Redesigning a minibinder against an archaeal NrdH-redoxin, one trial at a time

The target is NrdH-redoxin from Archaea, a small redox protein of the family that supplies electrons to ribonucleotide reductase; the sequence here may be only one domain of it.

Target sequence: MTRVVVYTAPNSEWCEKVKQFLKENDIRFDEVDLSKEPERIRELEQKSGQRGVPVIDVDGVIVVGFDEEKLIKALHL

The binder is an 86-residue, mostly helical minibinder.

Starting binder sequence: MKKVSKKDLEEFVEALEKVLPKNPGLEHVFDKFKNLLEQVEEEIEFDEETALKFDFLSLLFNSNDVGDNEKEVAELAEEILEKAEQ

Co-folded model of the target and the binder:
């Protein structure tokens, strides 16, 4: 079972586009809202090499931003 | 206490600069952070609360996600700058 985690912030159009893409493809995911858990921002930075959202962790494969091609590949869509 | 490297501060200032066209109310804090960056040699130490504020603003600037919160962002930035002077 693939575990998908999406790191988000509240006013990001790109975070909403990622979540919509996952929902349209019937992908279950957990959301980490960094405005509510700011202590996890350093975790995001260590995983992704940068400080922006969205970031999607697909079983340890890190996708930065709404990169549809990488998401399709990581999710085997 | 948490450490913020000069490189982290450089990236913060670069990200803040990119949001200035849409957020002119942040220009004064940008100028102050540029001055701070020039004074920092290797790192600066913040208490945990201030480090969280720094990390959160860094996130917002790198995501271009200031939105309608320009005043609140400026206030957080001022708090960080005040702590940097201690």
């Amino acid at each position: 079972m693939t575990r998908v985690v999406v790191y988000t912030a509240p006013n990001s159009e790109w975070c909403e586009k990622v979540k919509q893409f996952l929902k349209e493809n019937d992908i279950r995911f957990d959301e980490v809202d960094l405005s509510k858990e700011p202590e996890r921002i350093r975790e995001l930075e260590q995983k992704s090499g940068q400080r922006g959202v969205p970031v999607i962790d697909v079983d340890g494969v890190i996708v930065v931003g709404f990169d549809e091609e990488k998401l399709i590949k990581a999710l085997h869509l | 206490m948490k450490k913020v490297s000069k490189k982290d501060l450089e990236e913060f200032v670069e990200a803040l600069e990119k949001v200035l066209p849409k957020n002119p109310g942040l220009e004064h804090v940008f100028d102050k952070f540029k001055n701070l960056l020039e004074q920092v040699e290797e790192e600066i130490e913040f208490d945990e609360e201030t480090a969280l504020k720094f990390d959160f603003l860094s996130l917002l600037f790198n995501s271009n996600d200031v939105g309608d919160n320009e005043k609140e962002v400026a206030e957080l930035a001022e708090e960080i700058l005040e702590k940097a002077e201690q």

The site combines a target helix carrying Pro38, Glu39, Ile41, Arg42 and Glu45 with loops containing Ala9 to Ser12, Leu34, Ser35 and Arg51 to Val53. It therefore offers a greasy patch around Leu34, Ile41 and Val53, with two positive charges, Arg42 and Arg51, close by. The binder answers mainly with helix 3: Leu52, Asp55, Phe56, Leu59 and Ser63. Asp8 on helix 1 pairs with Arg51, and Asp65 on helix 4 reaches Asn11 and Ser12.

The structures are models, and every effect on binding comes from a computed score of the interface, not from an experiment. Each trial is compared with the template, meaning the best design so far.

Trial 1 makes two replacements on binder helix 3, Asp55 to Glu and Ser58 to Gln. Following them, the complex with the target is predicted to be less stable, so the template stays. Asp55 rests on target Ile41 and forms a salt bridge with Arg42, while Ser58 only grazes Arg51. Neither new side chain is placed reliably in the model. Glu keeps the charge but is longer, which may upset a close fit; the two effects can't be separated.

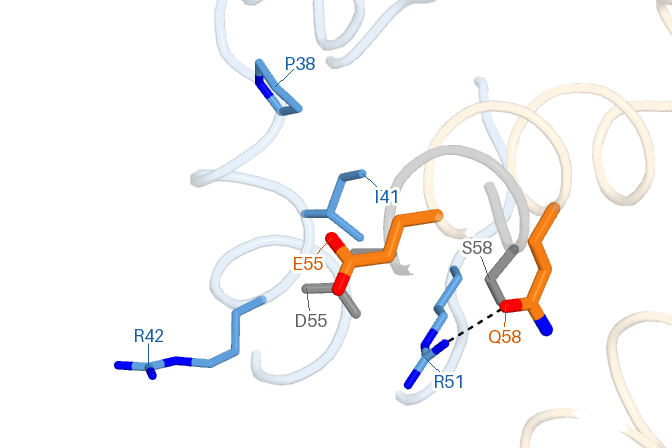
Asp55 to Glu and Ser58 to Gln, with old side chains in gray, new ones in orange and target residues Pro38, Ile41, Arg42 and Arg51 in blue. These views use one predicted model apiece and draw its polar contacts as dashes; the text goes by what most predictions agree on, which may be fewer bonds.

Trial 2 stays on helix 3 with Phe56 to Leu and Leu59 to Glu. All told, this variant is predicted to bind the target more weakly, and the template is kept. Phe56 sits against target Ser35 and Ile41; Leu59 fills the patch formed by Leu34, Ile41, Gly52 and Val53. The new positions are uncertain, but a charged Glu is probably a poor match for that greasy patch.

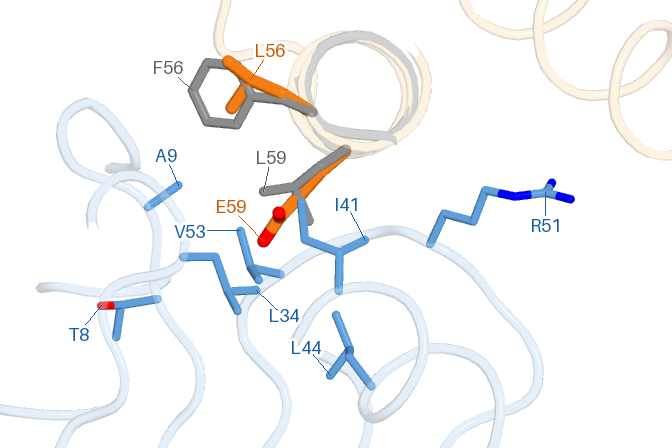
Phe56 to Leu and Leu59 to Glu, laid onto the earlier design's pose, near target Leu34, Ile41, Arg51 and Val53.

In trial 3, three changes are made to the binder: Asp55 to Glu, Phe56 to Leu and Ser63 to Asn. The predicted outcome for binding is a decline, and the template stands. Besides the Asp55 and Phe56 contacts already described, the Ser63 side chain hydrogen-bonds to the backbone of target Val53. The model doesn't settle where any of the three new side chains goes. All three differ in size from the originals, which may disturb the fit, but no single one can be blamed.

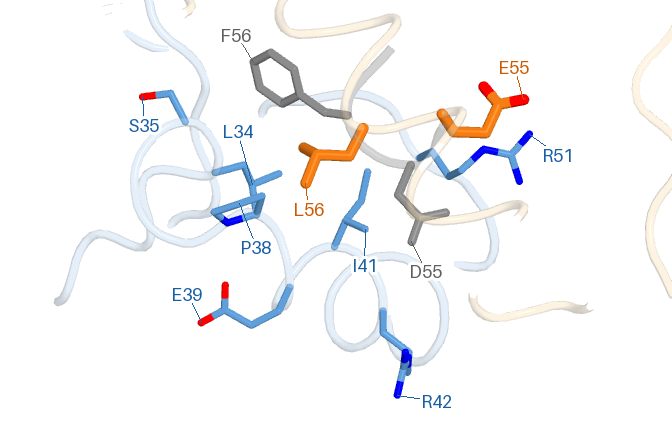
Asp55 to Glu and Phe56 to Leu, near target Leu34, Ser35, Ile41, Arg42 and Arg51.

Trial 4 combines Asp8 to Glu, Leu52 to Tyr and Asp65 to Asn. The short version: likely no change in binding, and the template isn't replaced. Glu8 keeps the salt bridge with target Arg51 and adds one with Arg42. Tyr52 still covers Pro38 and Glu39, as Leu52 does. Asn65 keeps touching Ser12 but hydrogen-bonds to the backbone of Pro10 instead of Ser12. Preserved charge at 8 and preserved contact at 52 plausibly explain the tie.

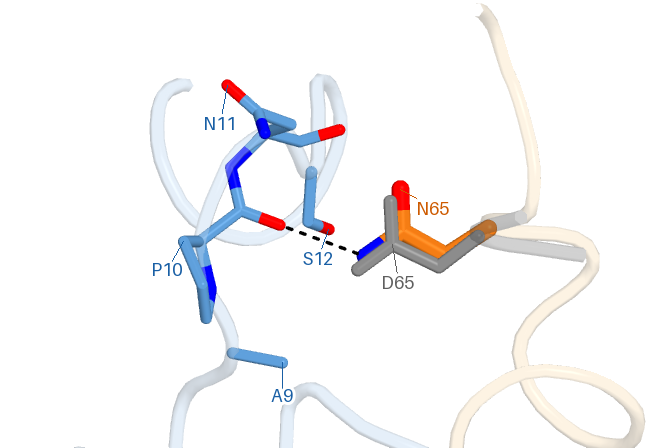
Asp65 to Asn, near target Ala9, Pro10, Asn11 and Ser12.

Trial 5 tests Ser63 to Ile together with Asp65 to Trp. Following these replacements, the complex is predicted to be less stable, and the template remains. Ser63 gives up a side chain that hydrogen-bonds to Val53's backbone, and Ile can't make such a bond. Asp65, next to target Asn11 and Ser12, becomes a much larger aromatic residue. The model is unsure of both new placements, and the blame can't be divided.

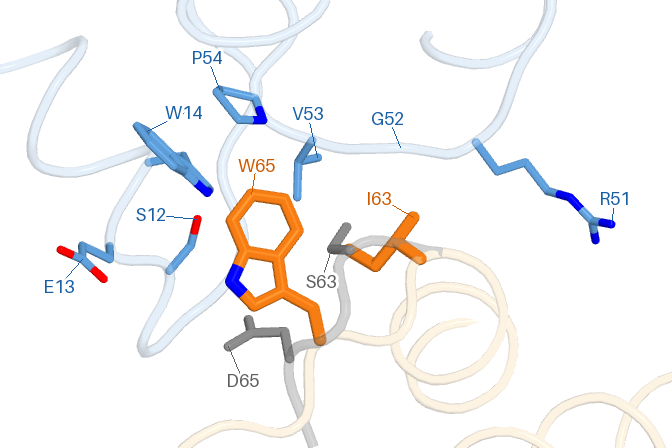
Ser63 to Ile and Asp65 to Trp, near target Ser12, Glu13, Trp14, Gly52 and Val53.

Trial 6 is a single replacement, Ser63 to His. All told, the variant is predicted to bind the target more weakly, so the template is unchanged. This isolates position 63, where Ser hydrogen-bonds to the backbone of target Val53. His can also hydrogen-bond, so its greater bulk is the likelier problem, although its position is not modelled with confidence.

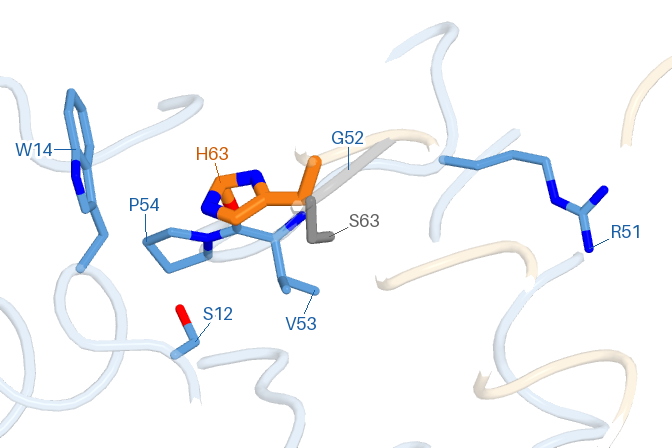
Ser63 to His, near target Ser12, Trp14, Arg51, Gly52 and Val53.

In trial 7, one change is made to the binder: Asp55 to Tyr. The predicted outcome for binding is a decline, and the template is kept. Here position 55 is tested alone. Asp touches Ile41 and pairs with Arg42; Tyr could still offer a surface to Ile41, but it has no negative charge for the arginine. That loss is a reasonable explanation, though the new pose is unclear.

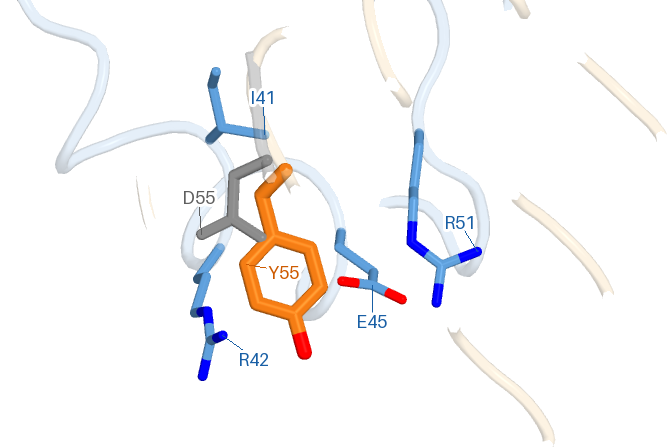
Asp55 to Tyr, laid onto the earlier design's pose, near target Ile41, Arg42, Glu45 and Arg51.

Trial 8 brings Leu52 to Asn, Phe56 to Tyr and Gly67 to Ser. The short version: likely better binding, and this design becomes the template. Asn52 keeps its contact with target Pro38 but loses Glu39. Tyr56 holds on to Ser35 and Ile41 and adds Leu34. Residue 67, on helix 4, has no steady target contact before or after. Elsewhere, Lys3's backbone hydrogen-bonds to Arg42 and Ser58 to Arg51, while Asp65 loses its bond to Ser12's backbone. Tyr stays aromatic, which may help it keep its place, but the gain belongs to the set.

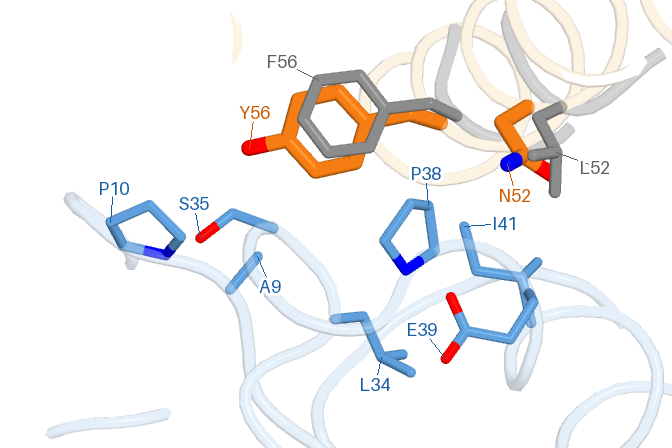
Leu52 to Asn and Phe56 to Tyr, near target Leu34, Ser35, Pro38, Glu39 and Ile41.

Trial 9 makes three replacements on helix 3 of the new template: Phe54 to Trp, Asp55 to Asn and Leu59 to Gln. Following them, the complex is predicted to be much less stable, so the template stays. Asp55 now has salt bridges with both Arg42 and Arg51, and Leu59 covers Leu34, Ile41 and Val53; Phe54 hardly meets Arg51. Asn removes the charge and Gln puts a polar group by the greasy patch, two likely costs that can't be told apart.

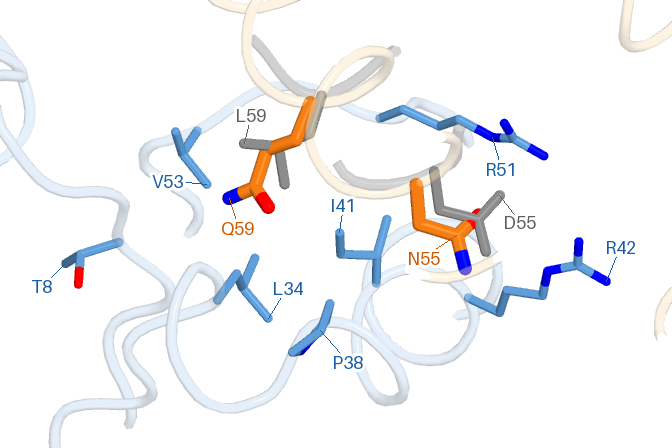
Asp55 to Asn and Leu59 to Gln, laid onto the earlier design's pose, near target Leu34, Ile41, Arg42, Arg51 and Val53.

Trial 10 replaces Asp8 with Leu, Leu59 with Ile and Asn62 with Asp. All told, the variant is predicted to bind the target far more weakly, and the template holds. Asp8 pairs with target Arg51, and Asn62 also lies against that arginine. Leu8 cannot form the salt bridge, a probable part of the loss. Ile59 is still greasy but shaped differently; its share is unknown, and none of the new poses is dependable.

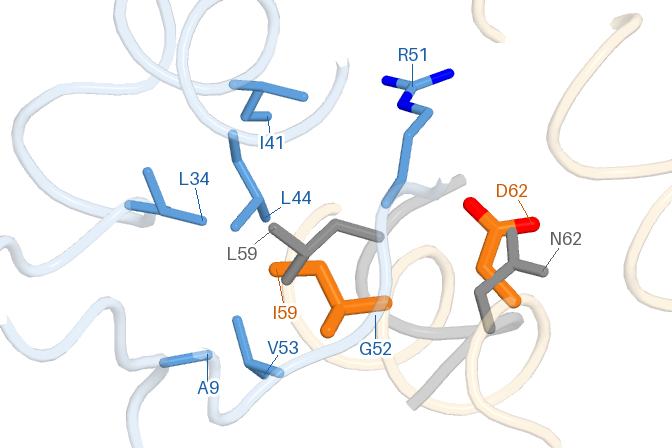
Leu59 to Ile and Asn62 to Asp, near target Leu34, Ile41, Arg51, Gly52 and Val53.

In trial 11, three changes are made to the binder: Asp8 to Val, Ser63 to Asp and Asp65 to Ile. The predicted outcome for binding is a decline, and the template is retained. Val8 has no charge to offer Arg51, which likely hurts. Ser63 again gives way to a larger side chain beside Val53, and Asp65 leaves its contact with Ser12 to an Ile whose position is uncertain. The trial doesn't separate them.

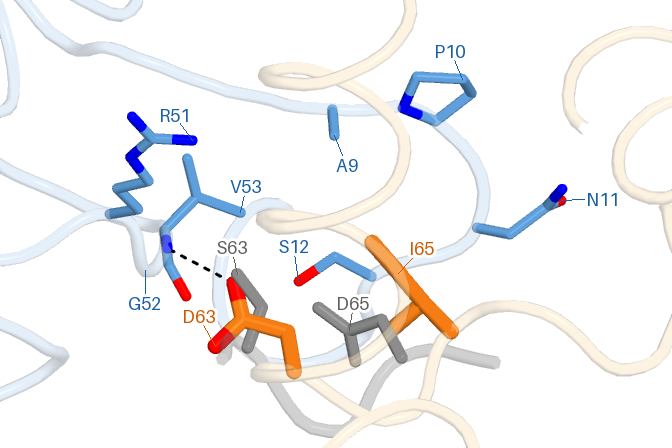
Ser63 to Asp and Asp65 to Ile, near target Asn11, Ser12, Arg51, Gly52 and Val53.

Trial 12 pairs Asp55 to Gly and Leu59 to Tyr with Asn69 to Arg on helix 4. The short version: likely much worse binding, and the template doesn't move. Gly has no side chain to meet Ile41 or pair with Arg42 and Arg51, a likely cost. Tyr59 is larger than the Leu that fits against Leu34, Ile41 and Val53, while Asn69 has only a faint contact with Asn11. How much each contributes is unknown.

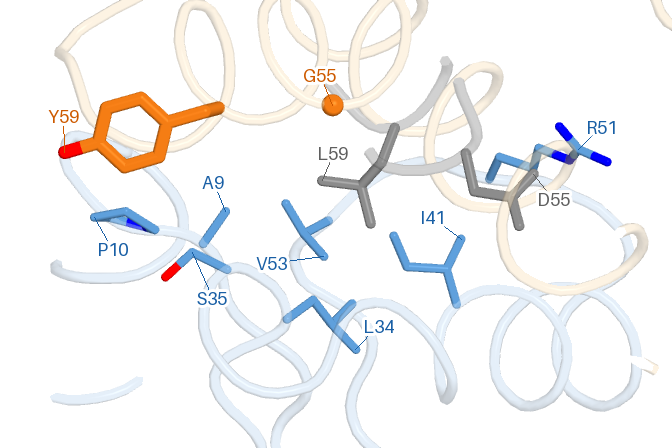
Asp55 to Gly and Leu59 to Tyr, laid onto the earlier design's pose, near target Leu34, Ser35, Ile41, Arg51 and Val53.

Trial 13 moves away from the interface, with Leu16 to Phe on helix 1 and Asn23 to Tyr in a loop. Following these replacements, the complex is predicted to be much more stable, and this becomes the template. Neither position has steady target contact, before or after. Asp65, however, gains contact with Trp14 and hydrogen bonds to the backbones of Glu13 and Trp14, while Ser58 loses its bond to Arg51. The larger aromatic side chains may steady the binder itself, but the contacts don't prove it.

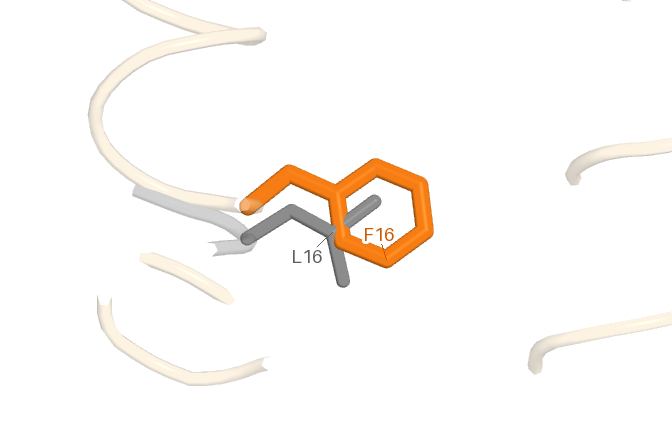
Leu16 to Phe, with no target residue close enough to be drawn.

Trial 14 tests Asp8 to Glu with Ala51 to Val. All told, the variant is predicted to bind the target more weakly, so the template stays. Glu8 keeps the Arg51 salt bridge, gains one with Arg42 and remains near the like-charged Glu45. Residue 51 grazes Arg42 either way. These contacts don't explain the decline.

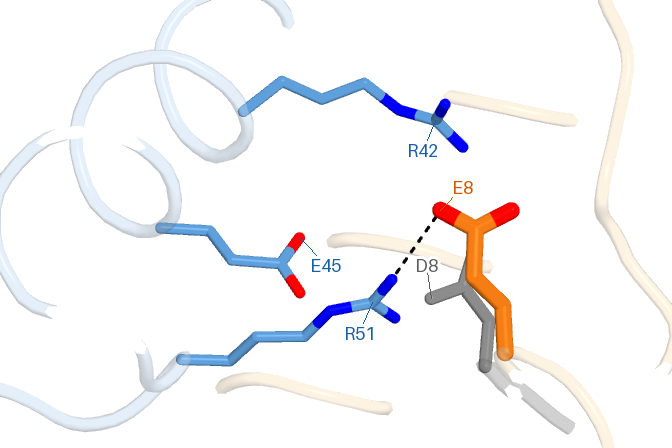
Asp8 to Glu, near target Arg42, Glu45 and Arg51.

In trial 15, a single change is made to the binder: Asp65 to Leu. The predicted outcome for binding is an improvement, and the variant becomes the template. Asp65 has hydrogen bonds to Ser12 and to the backbones of Glu13 and Trp14; Leu65 keeps only a packing contact with Ser12. A shorter contact list with a better prediction is a puzzle that the contacts don't solve.

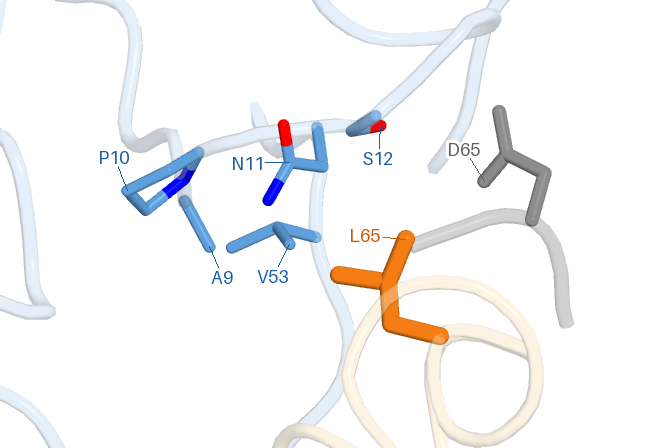
Asp65 to Leu, with the old binder laid onto the new pose, near target Ala9, Pro10, Asn11, Ser12 and Val53.

Trial 16 is also a single replacement, Ala51 to Met. The short version: likely much worse binding, and the template is kept. Met51 grazes target Arg42 just as Ala51 does, but the hydrogen bond from Lys3's backbone to Arg42 disappears. The longer side chain may crowd this area.

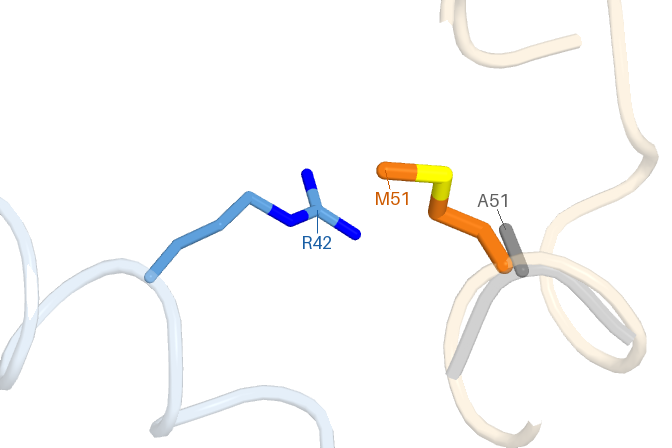
Ala51 to Met, near target Arg42.

Trial 17 combines Tyr56 to Ile, Ser63 to Glu and Asn69 to Thr. Following them, the complex is predicted to be much less stable, and the template stands. Tyr56 lies against Leu34, Ser35 and Ile41, Ser63 bonds to Val53's backbone, and Asn69 now hydrogen-bonds to Asn11. Ile lacks the aromatic ring and Glu is far bulkier than Ser, both plausible costs, but the trial can't rank them.

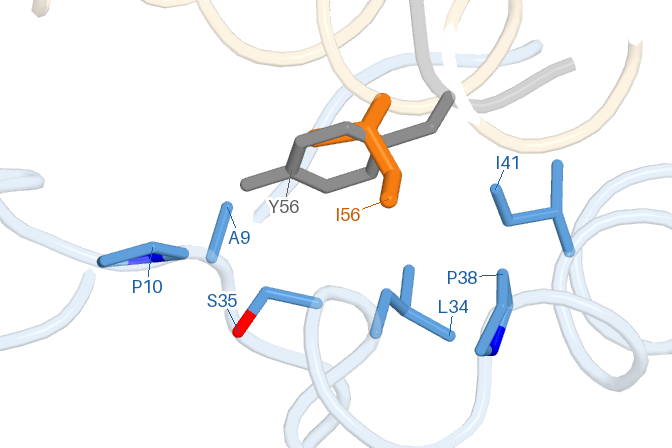
Tyr56 to Ile, near target Leu34, Ser35, Pro38 and Ile41.

The best design is therefore the one from trial 15. It carries Leu16 to Phe, Asn23 to Tyr, Leu52 to Asn, Phe56 to Tyr, Asp65 to Leu and Gly67 to Ser, and is predicted to bind far better than the starting design.

Final binder sequence: MKKVSKKDLEEFVEAFEKVLPKYPGLEHVFDKFKNLLEQVEEEIEFDEETANKFDYLSLLFNSNLVSDNEKEVAELAEEILEKAEQ

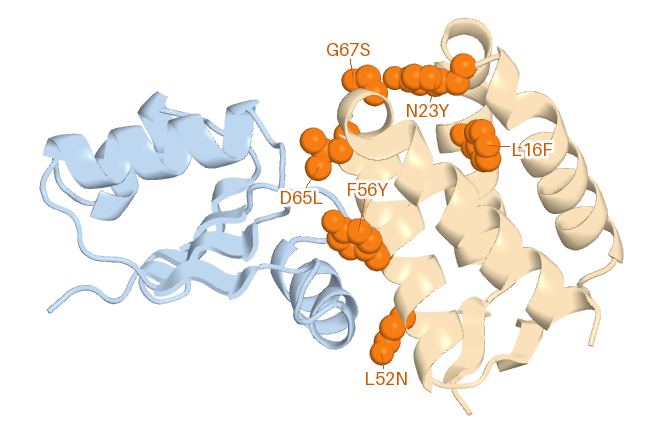
The whole final complex, with the target in pale blue, the binder in pale orange and the side chains that differ from the start as orange spheres.

What does this target want from a binder? The predictions favor a short, negatively charged Asp at position 55, facing Arg42 and Arg51. Tyr fails there alone, and Glu, Asn and Gly all appear in weaker combinations. Position 8 also seems to want an acid for Arg51: Leu and Val occur only in declines, while Glu appears once in a tie and once in a decline.

For the greasy patch, keep Leu at 59. Glu, Gln, Ile and Tyr all accompany losses, though never alone. An aromatic residue looks best at 56, where Tyr arrives with a gain and Leu and Ile with losses, again always in company. Position 63 favors small, polar Ser next to Val53's backbone: His fails alone, and Ile, Asn, Asp and Glu fail in combinations.

Keep 51 small, since Met alone is costly. At 65, Leu helps on its own, but that doesn't extend to every greasy residue, as Trp and Ile both sit in weaker combinations. Position 52 looks more tolerant, with Tyr in a tie and Asn in a gain. Finally, don't ignore residues that never touch the target: the pair at 16 and 23 brings a large predicted gain, even though the contacts can't say which one matters.